The starting design is a 66-residue minibinder that lays a helix across its target, a bacterial Pleckstrin homology domain-containing protein, and pairs a strand with the edge of the target's sheet.

Target sequence: MNGEQIEHAYRLVRDAVLFTNRRPILIDKQGLFGKKVEYLSIPYKSVVRFSVESAGHFDLEAELKLWTSGMSNPIQKTFGKAVNIYEVQGLLAEYMGR

Starting binder: EEESISFKFPLPDSSIADAFVLAAIYFDKMNGDDDEEKLEKKLKQVREEAEGKDPDEIVVVEVDVQ

Backbone model:
């Protein structure tokens, strides 16, 4: 655990997005009753681009897409109204520019 | 006598196993889960699955808690 710290954390309905000082870590509860958990590490330099789109009326949900090197399909995460998606966008832009 | 390559004192690094262990602990806290035995099983599985993975690559680990 030395050398890496969680700097920002967002809890979603079944998922979480953690931003460490070194990488985003995406956590996805899967399967019936959440019996499986998936952990995905994406180095910031592997993020080719990202987009943020509002979903539903009144921006009640937002979708973050991450395109990564070596993968043709983007990683998608849907954030509910409790999360300021533009804050997430700003964090990504800042970490990627470092 | 000659096990000079074995390190007892790991360098500070961001190994995938350590990163996922940290993430698993934090996720359990976010969900209010305080079952230590269940957490220890998850951490063991996370570490085993992530061992040896390259931190410069995109890594996926899936843990089955039962």
């Amino acid at each position: 655990m030395n050398g890496e710290q969680i700097e920002h954390a967002y809890r979603l309905v079944r998922d979480a997005v953690l931003f460490t000082n070194r990488r985003p870590i995406l956590i996805d509860k899967q399967g019936l009753f959440g019996k499986k958990v998936e952990y995905l590490s994406i180095p910031y330099k592997s993020v080719v681009r990202f987009s943020v789109e509002s979903a539903g009326h009144f921006d009640l949900e937002a979708e973050l897409k991450l395109w990564t090197s070596g993968m043709s399909n983007p990683i998608q995460k849907t954030f509910g109204k409790a999360v300021n998606i533009y804050e997430v966008q700003g964090l990504l832009a800042e970490y990627m520019g470092r | 006598e000659e096990e000079s390559i074995s390190f007892k004192f790991p360098l500070p690094d961001s190994s995938i196993a350590d990163a996922f262990v940290l993430a698993a602990i934090y996720f359990d806290k976010m969900n209010g889960d305080d079952d230590e035995e269940k957490l220890e099983k998850k951490l063991k599985q996370v570490r085993e699955e992530a061992e040896g993975k390259d931190p410069d690559e995109i890594v996926v680990v899936e843990v089955d808690v039962q």

The binder's first helix presents Phe20, Ala23 and Phe27 to a nonpolar patch that includes target Ile25, Ile27 and Tyr39. On its second strand, Val59, Val61 and Val63 make backbone hydrogen bonds with target Ser41, Tyr39 and Val37.

All structures and outcomes here are computed predictions, untested by experiment. Each candidate is built on the best design so far, the incumbent. Residues belong to the binder unless marked as the target's.

What happens with Asp13 to Gln, Val59 to Leu and Val60 to Arg? Asp13 grazes target Arg22, Val59 pairs with target Ser41, and Val60 rests on target Glu38 and Leu40.

Result: Predicted binding is essentially unchanged, and the starting design stays. Arg60 forms a salt bridge with target Glu38, but Ser14 loses contacts, which may offset it.

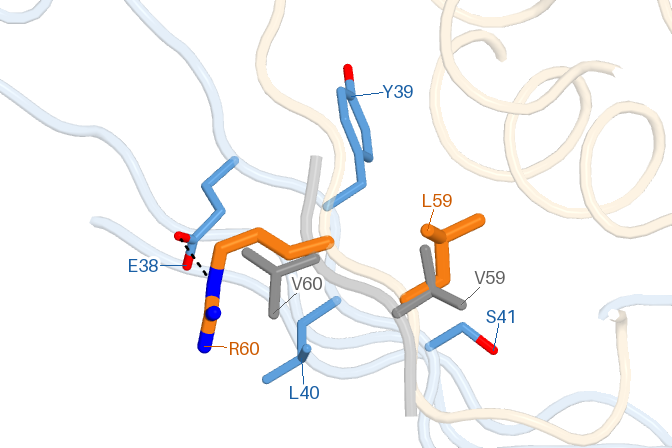
Val60 to Arg and Val59 to Leu beside target Glu38, Leu40 and Ser41, with old side chains gray, new ones orange and target residues blue. Dashes in these pictures mark polar contacts in a single prediction; the text goes by what most predictions agree on, which may be fewer bonds.

How about Tyr26 to Met, Pro55 to Ile and Val61 to Asn? Tyr26 covers target Ile6, Ala9 and Leu18, Pro55 brushes target Arg23 and Pro43, and Val61 pairs with target Tyr39.

Result: The candidate is far inferior by the score. No reliable binding arrangement emerges. Asparagine, a poor strand former, may upset the pairing, though the other substitutions could contribute.

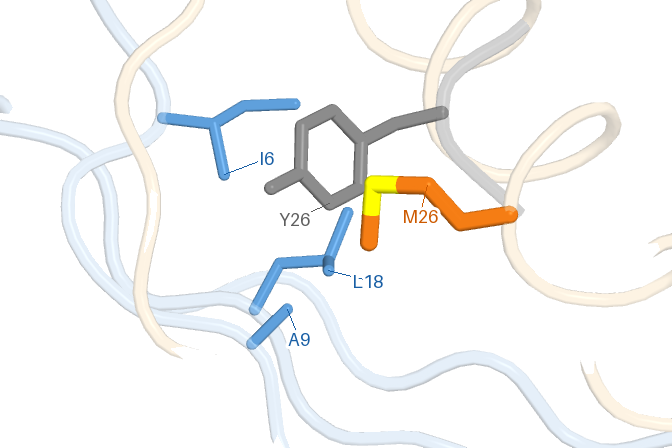
Tyr26 to Met beside target Ile6, Ala9 and Leu18.

What follows from Phe20 to Ser, Leu22 to Glu and Glu62 to Pro? Phe20 lies against target Ile25 and Tyr39, Leu22 against target Glu4 through Ile6, and Glu62 against target Lys36.

Result: Predicted binding is much weaker, and the binder's placement is uncertain. Lost nonpolar surface and a proline within the pairing strand are both plausible causes.

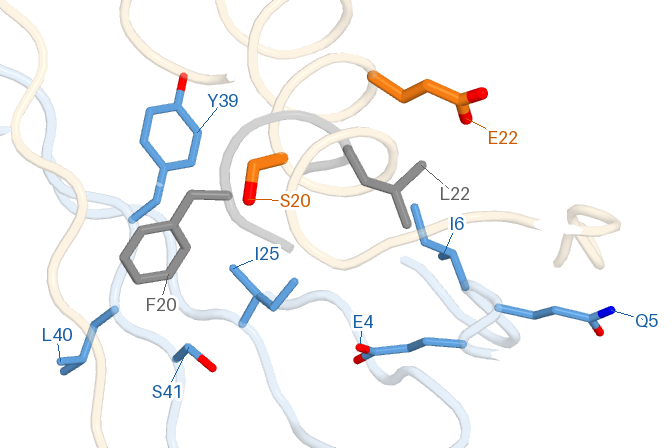
Phe20 to Ser and Leu22 to Glu near target Ile6, Ile25 and Tyr39.

What would you expect from Ile16 to Met, Ala19 to Val, Tyr26 to Pro and Met30 to Gly? Ile16 and Ala19 skim target Arg23, Tyr26 covers target Ala9 and Leu18, and Met30 meets target Ala9, Arg11 and Ala16.

Result: The set is computed to be highly unfavorable, with no dependable model of the complex. Proline and glycine probably destabilize the interface helix.

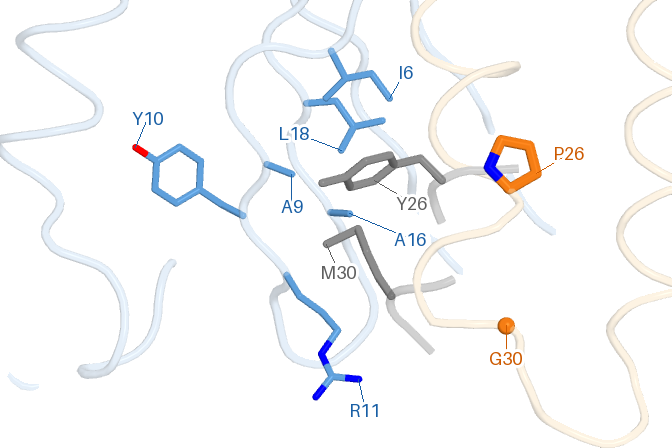
Met30 to Gly and Tyr26 to Pro, laid onto the earlier pose, near target Ala9, Arg11 and Leu18.

Where do Phe9 to Leu and Ala19 to Leu take us? Phe9 has no lasting contact, and Ala19 only just reaches target Glu4, Arg23 and Ile25.

Result: The predicted effect is positive, making this the incumbent. Leu19 settles against those same residues, while Leu9 grazes target Glu4 and Gln5. The longer side chain at 19 probably fills spare room, though neither substitution is tested alone.

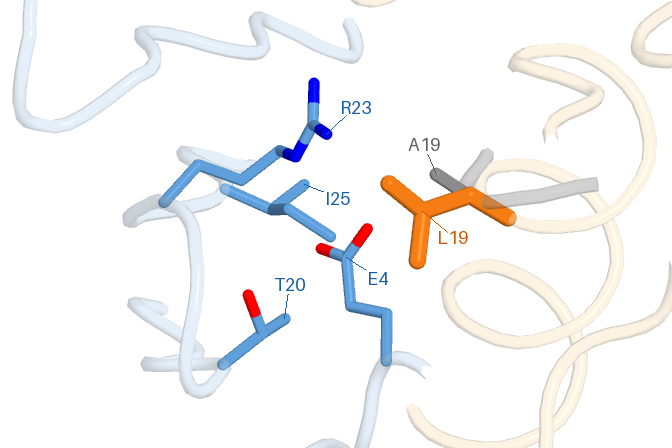
Ala19 to Leu among target Glu4, Thr20, Arg23 and Ile25.

What of Ala24 to Val, Tyr26 to Val and Glu62 to Thr? Ala24 touches target Tyr39, and Tyr26 target Ala9 and Leu18. Glu62 leans on target Lys36, close to target Glu38.

Result: Predicted binding is stronger, and all three are carried forward. Val24 stays on target Tyr39, while Val26 and Thr62 make only light contact. Relief of repulsion between the glutamates may contribute, as may threonine's preference for strands.

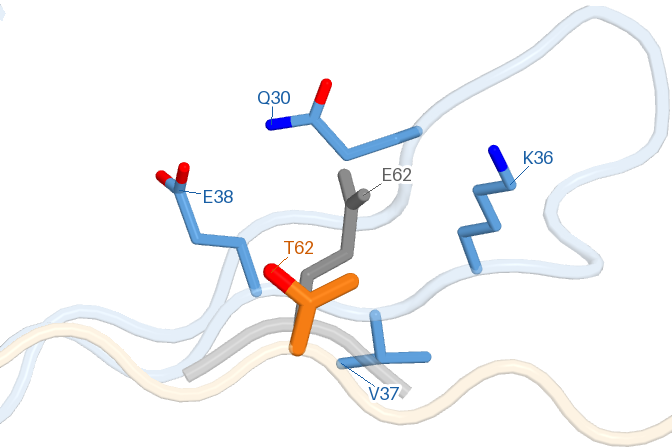
Glu62 to Thr beside target Lys36, Val37 and Glu38.

How do Glu3 to Met and Phe27 to Ile fare? Glu3 has a salt bridge and a backbone bond with target Arg11, and Phe27 spans target Asp15, Ala16, Ile27, Lys29 and Val37.

Result: The candidate is about level by the score, so the incumbent remains. Met3 keeps the backbone bond, and Ile27 meets target Leu18 and Ile27. Neither the salt bridge nor the ring seems essential.

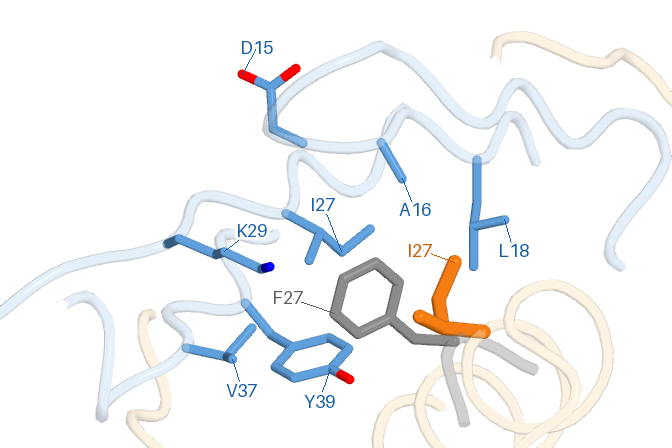
Phe27 to Ile near target Ala16, Leu18, Ile27 and Val37.

What comes of Glu3 to Pro, Phe7 to Leu and Pro10 to Lys? Glu3 pairs with target Arg11, Phe7 pairs with target Glu7 and touches target Ile6 and Ala9, and Pro10 skims target Glu4 and Gln5.

Result: The predicted effect is neutral, and nothing is kept. Pro3 still bonds to target Arg11, Leu7 pairs with target His8, and Lys10 reaches target Gln5. Contacts lost by Glu2 may balance any gain.

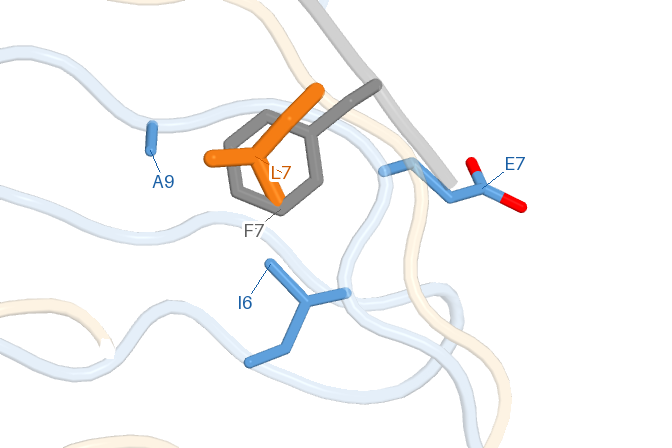
Phe7 to Leu beside target Ile6, Glu7 and Ala9.

And Ile5 to Arg with Phe7 to Ala? These residues of the first strand make backbone bonds with target Ala9 and Glu7, respectively.

Result: Predicted binding hardly moves, leaving the incumbent in place. Neither new residue holds a steady contact, which suggests that this pairing contributes little in the present design.

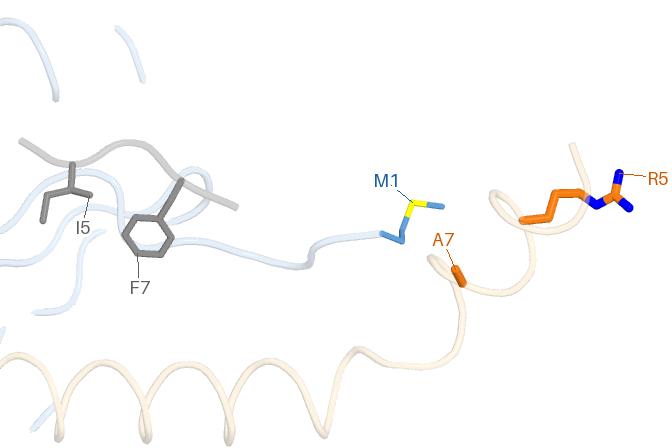
Phe7 to Ala and Ile5 to Arg with target Met1, the old binder laid onto the new pose.

What if we combine Ser14 to His, Val24 to Ile, Phe27 to Arg and Val60 to Met? Ser14 brushes target Asn2, Val24 touches target Tyr39, Phe27 covers the patch around target Ile27, and Val60 meets target Glu38.

Result: The combination is computed to be about neutral and is set aside. His14 hydrogen-bonds to target Met1, and Met60 adds target Leu40. Arg27 lies along target Ile27, Val37 and Tyr39, but repulsion from target Lys29 may cancel the gains.

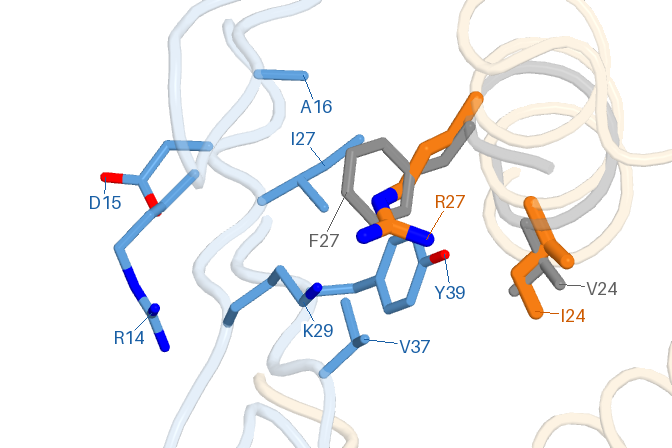
Phe27 to Arg and Val24 to Ile near target Ile27, Lys29, Val37 and Tyr39.

How would Glu3 to Tyr and Phe27 to Leu do? Glu3 forms its salt bridge with target Arg11, and Phe27 sits among target Ala16, Ile27 and Val37.

Result: The incumbent holds after a near tie by the score. Tyr3 retains backbone bonding and packing with target Arg11, and Leu27 touches target Ile27 and Tyr39. A smaller nonpolar side chain apparently suffices here.

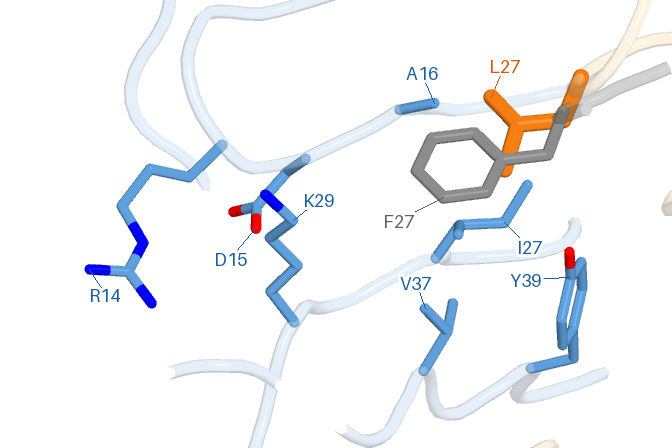
Phe27 to Leu near target Ala16, Ile27 and Tyr39.

What do Phe7 to Tyr and Val59 to Thr bring? Phe7 pairs with target Glu7 and rests on target Ile6 and Ala9, while Val59 pairs with target Ser41.

Result: Predicted binding is much the same, and neither is adopted. Tyr7 pairs with target Ile6 instead. Thr59 preserves its bond, presumably because that bond uses only the backbone.

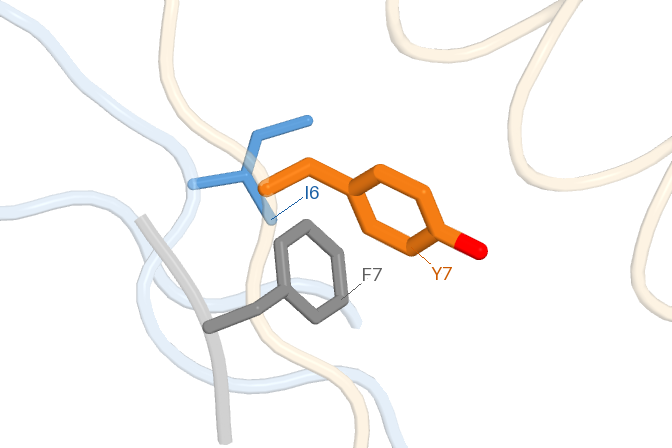
Phe7 to Tyr beside target Ile6, the old binder laid onto the new pose.

What is your guess for Glu2 to Tyr, Pro10 to Thr and Leu19 to Phe? Glu2 contacts target Leu12, Val13 and Gly80, Pro10 grazes target Glu4 and Gln5, and Leu19 sits against target Glu4, Arg23 and Ile25.

Result: The predicted effect is strongly negative. Tyr2 loses its hold, and Phe19 trades target Arg23 for target Thr20. Since Glu2 also loses contacts in neutral candidates, a poorly fitting ring at 19 is the likelier cause.

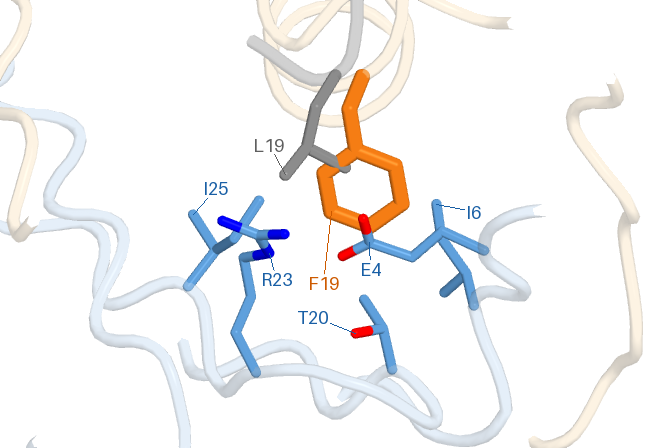
Leu19 to Phe among target Glu4, Thr20, Arg23 and Ile25.

What about Glu1 to Lys and Leu9 to Trp? Glu1 lightly touches target Arg11 through Val13, and Leu9 makes a backbone bond with target Ile6.

Result: No real change is computed, and the incumbent stands. Lys1 and Trp9 make only glancing contacts, so the large ring seems to find no pocket.

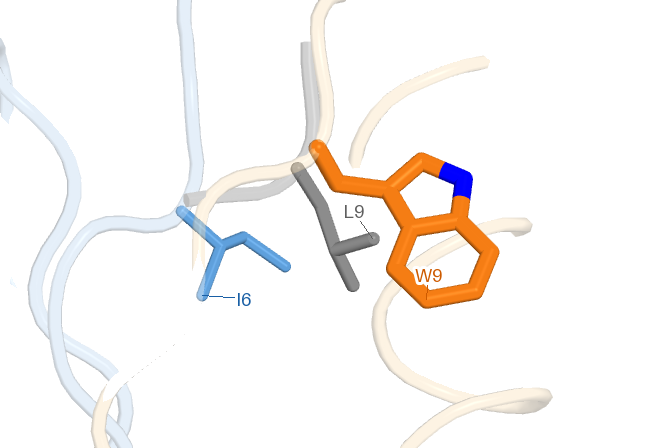
Leu9 to Trp beside target Ile6.

How does the design respond to Phe27 to Trp, Thr62 to Val and Asp64 to Pro? Phe27 covers the patch around target Ile27, Thr62 skims target Lys36 through Glu38, and Asp64 leans on target Lys36.

Result: This candidate is inferior by the score. Trp27 exchanges target Val37 for target Tyr39, Val62 packs more closely, and Pro64 scarcely reaches target Lys36. Proline may distort the strand while removing a helpful negative charge, but the contacts do not settle the cause.

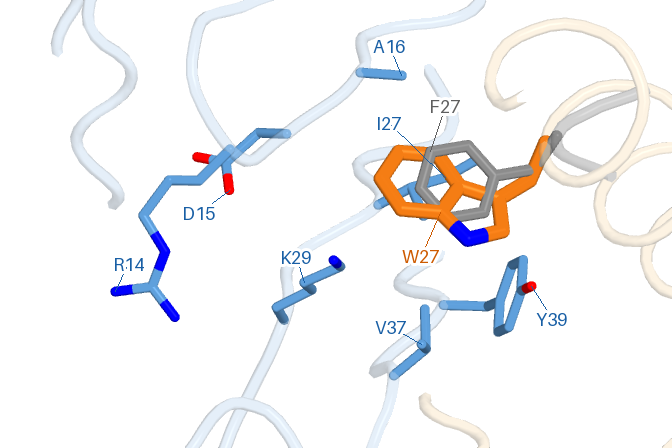
Phe27 to Trp near target Ile27, Lys29, Val37 and Tyr39.

Where do Glu1 to Arg, Thr62 to Leu and Asp64 to Asn lead? Glu1 grazes target Arg11, Thr62 brushes target Lys36 through Glu38, and Asp64 touches target Lys36.

Result: Predicted binding is far weaker, and the binder cannot be placed reliably. Losing acidic groups near basic target residues may matter, more plausibly at 64, since position 1 tolerates lysine.

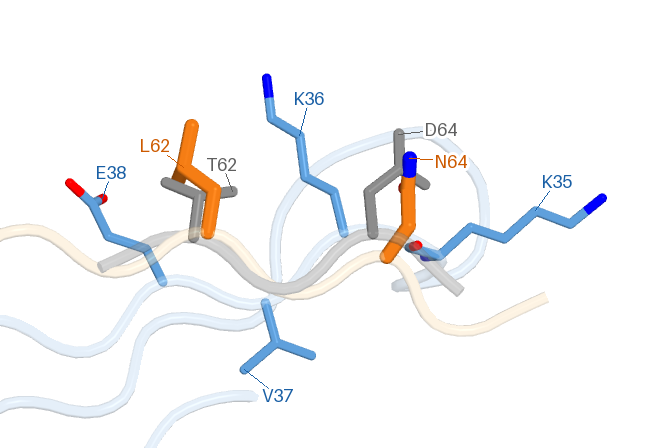
Thr62 to Leu and Asp64 to Asn beside target Lys35 through Glu38.

What happens with Phe7 to Leu, Pro10 to Asn, Asp13 to Val and Val60 to Lys? Phe7 pairs with target Glu7, Pro10 skims target Glu4 and Gln5, Asp13 grazes target Met1 and Asn2, and Val60 meets target Glu38.

Result: The candidate is superior by the score and becomes the incumbent. Leu7 pairs with target Ala9. Val13 nestles against target Met1, Glu4 and Ile6, bonding to the backbone of target Glu4, and Lys60 forms a salt bridge with target Glu38. Leu7 and a similar bridge each appear in neutral candidates, so Val13 is a tempting explanation, though its effect is not isolated.

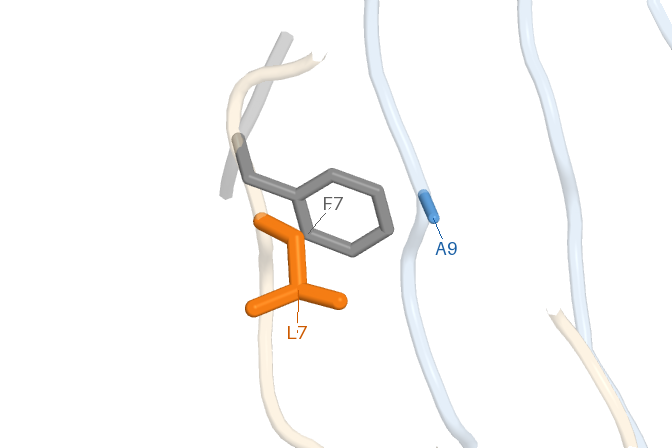
Phe7 to Leu beside target Ala9, the old binder laid onto the new pose.

What should we expect of Lys8 to Ala, Ala23 to Ile and Val61 to Asp? Lys8 brushes target Glu7 and His8, Ala23 sits against target Ile25 and Tyr39, and Val61 pairs with target Tyr39.

Result: These substitutions are computed to be very unfavorable, leaving no trustworthy pose. Isoleucine may crowd the helix away from the target, and aspartate may destabilize the strand.

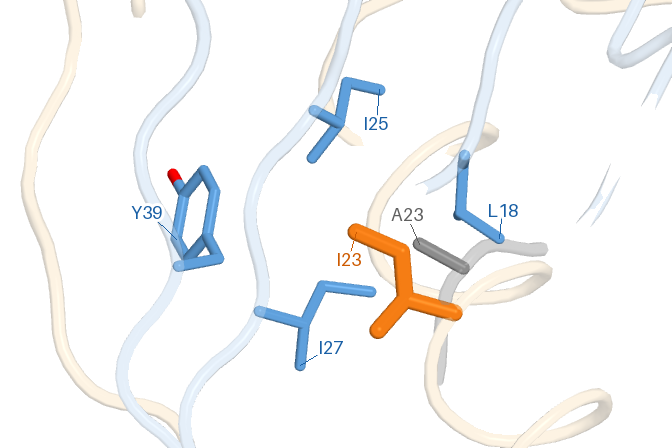
Ala23 to Ile among target Leu18, Ile25, Ile27 and Tyr39.

How do Leu9 to Tyr, Ala23 to Met, Val59 to Met and Val65 to Glu turn out? Leu9 touches target Ile6 and Glu7, Ala23 meets target Ile25 and Tyr39, Val59 pairs with target Ser41, and Val65 grazes target Lys35.

Result: The predicted effect is negative. Yet Met23 adds target Ile6 and Leu18, and Glu65 pairs with target Lys35, so the contacts explain little. Position 23 may simply lack room for a large side chain.

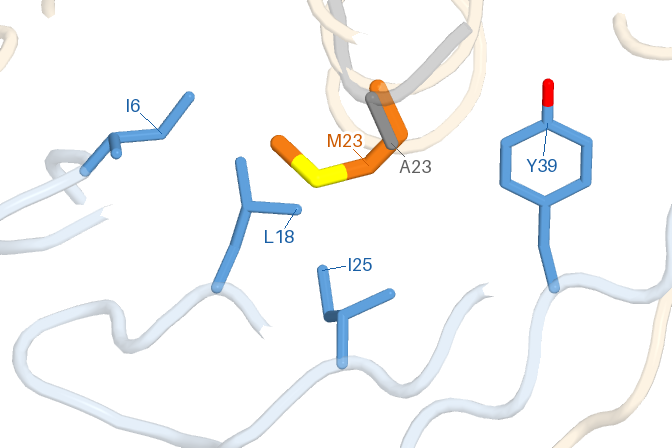
Ala23 to Met among target Ile6, Leu18, Ile25 and Tyr39.

The best design overall is far superior to the start by the score, with a confidently predicted interface. It carries Phe7 to Leu, Phe9 to Leu, Pro10 to Asn, Asp13 to Val, Ala19 to Leu, Ala24 to Val, Tyr26 to Val, Val60 to Lys and Glu62 to Thr.

Final binder: EEESISLKLNLPVSSIADLFVLAVIVFDKMNGDDDEEKLEKKLKQVREEAEGKDPDEIVKVTVDVQ

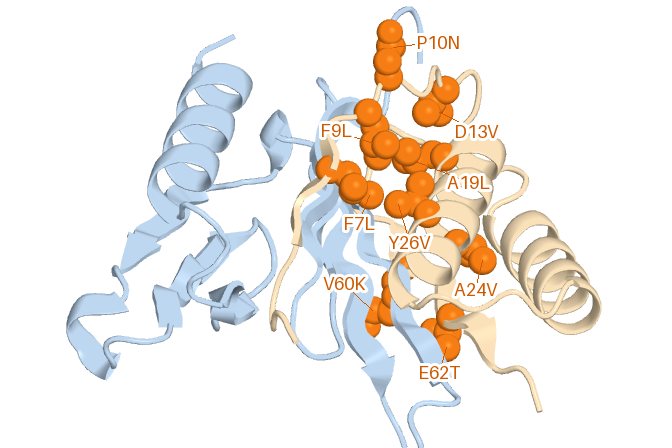
The whole final complex, target pale blue and binder pale orange, with side chains that differ from the start as orange spheres.

What, then, does this target want? The predictions favor backbone pairing on both sides of a nonpolar helix face. Binder positions 59, 61 and 63 pair with target Ser41, Tyr39 and Val37, and strand-friendly residues suit this stretch, notably Val61 and Thr62, with Lys60 complementing target Glu38. Positions 5 to 13 follow the target's N-terminal segment more adaptably, with leucine at 7 and 9 and valine at 13 in the preferred design.

On the helix, the predictions favor leucine at 19, phenylalanine retained at 20, alanine at 23 and valine at 24, gathered around target Ile25 and Tyr39. Position 27 accepts several side chains, though the candidate with tryptophan is inferior. The models argue against proline within the helix or second strand, asparagine or aspartate at 61, polar replacements at 20 and 22, bulk at 23, a ring at 19 and loss of Asp64. Each of these preferences is inferred from substitutions made in groups.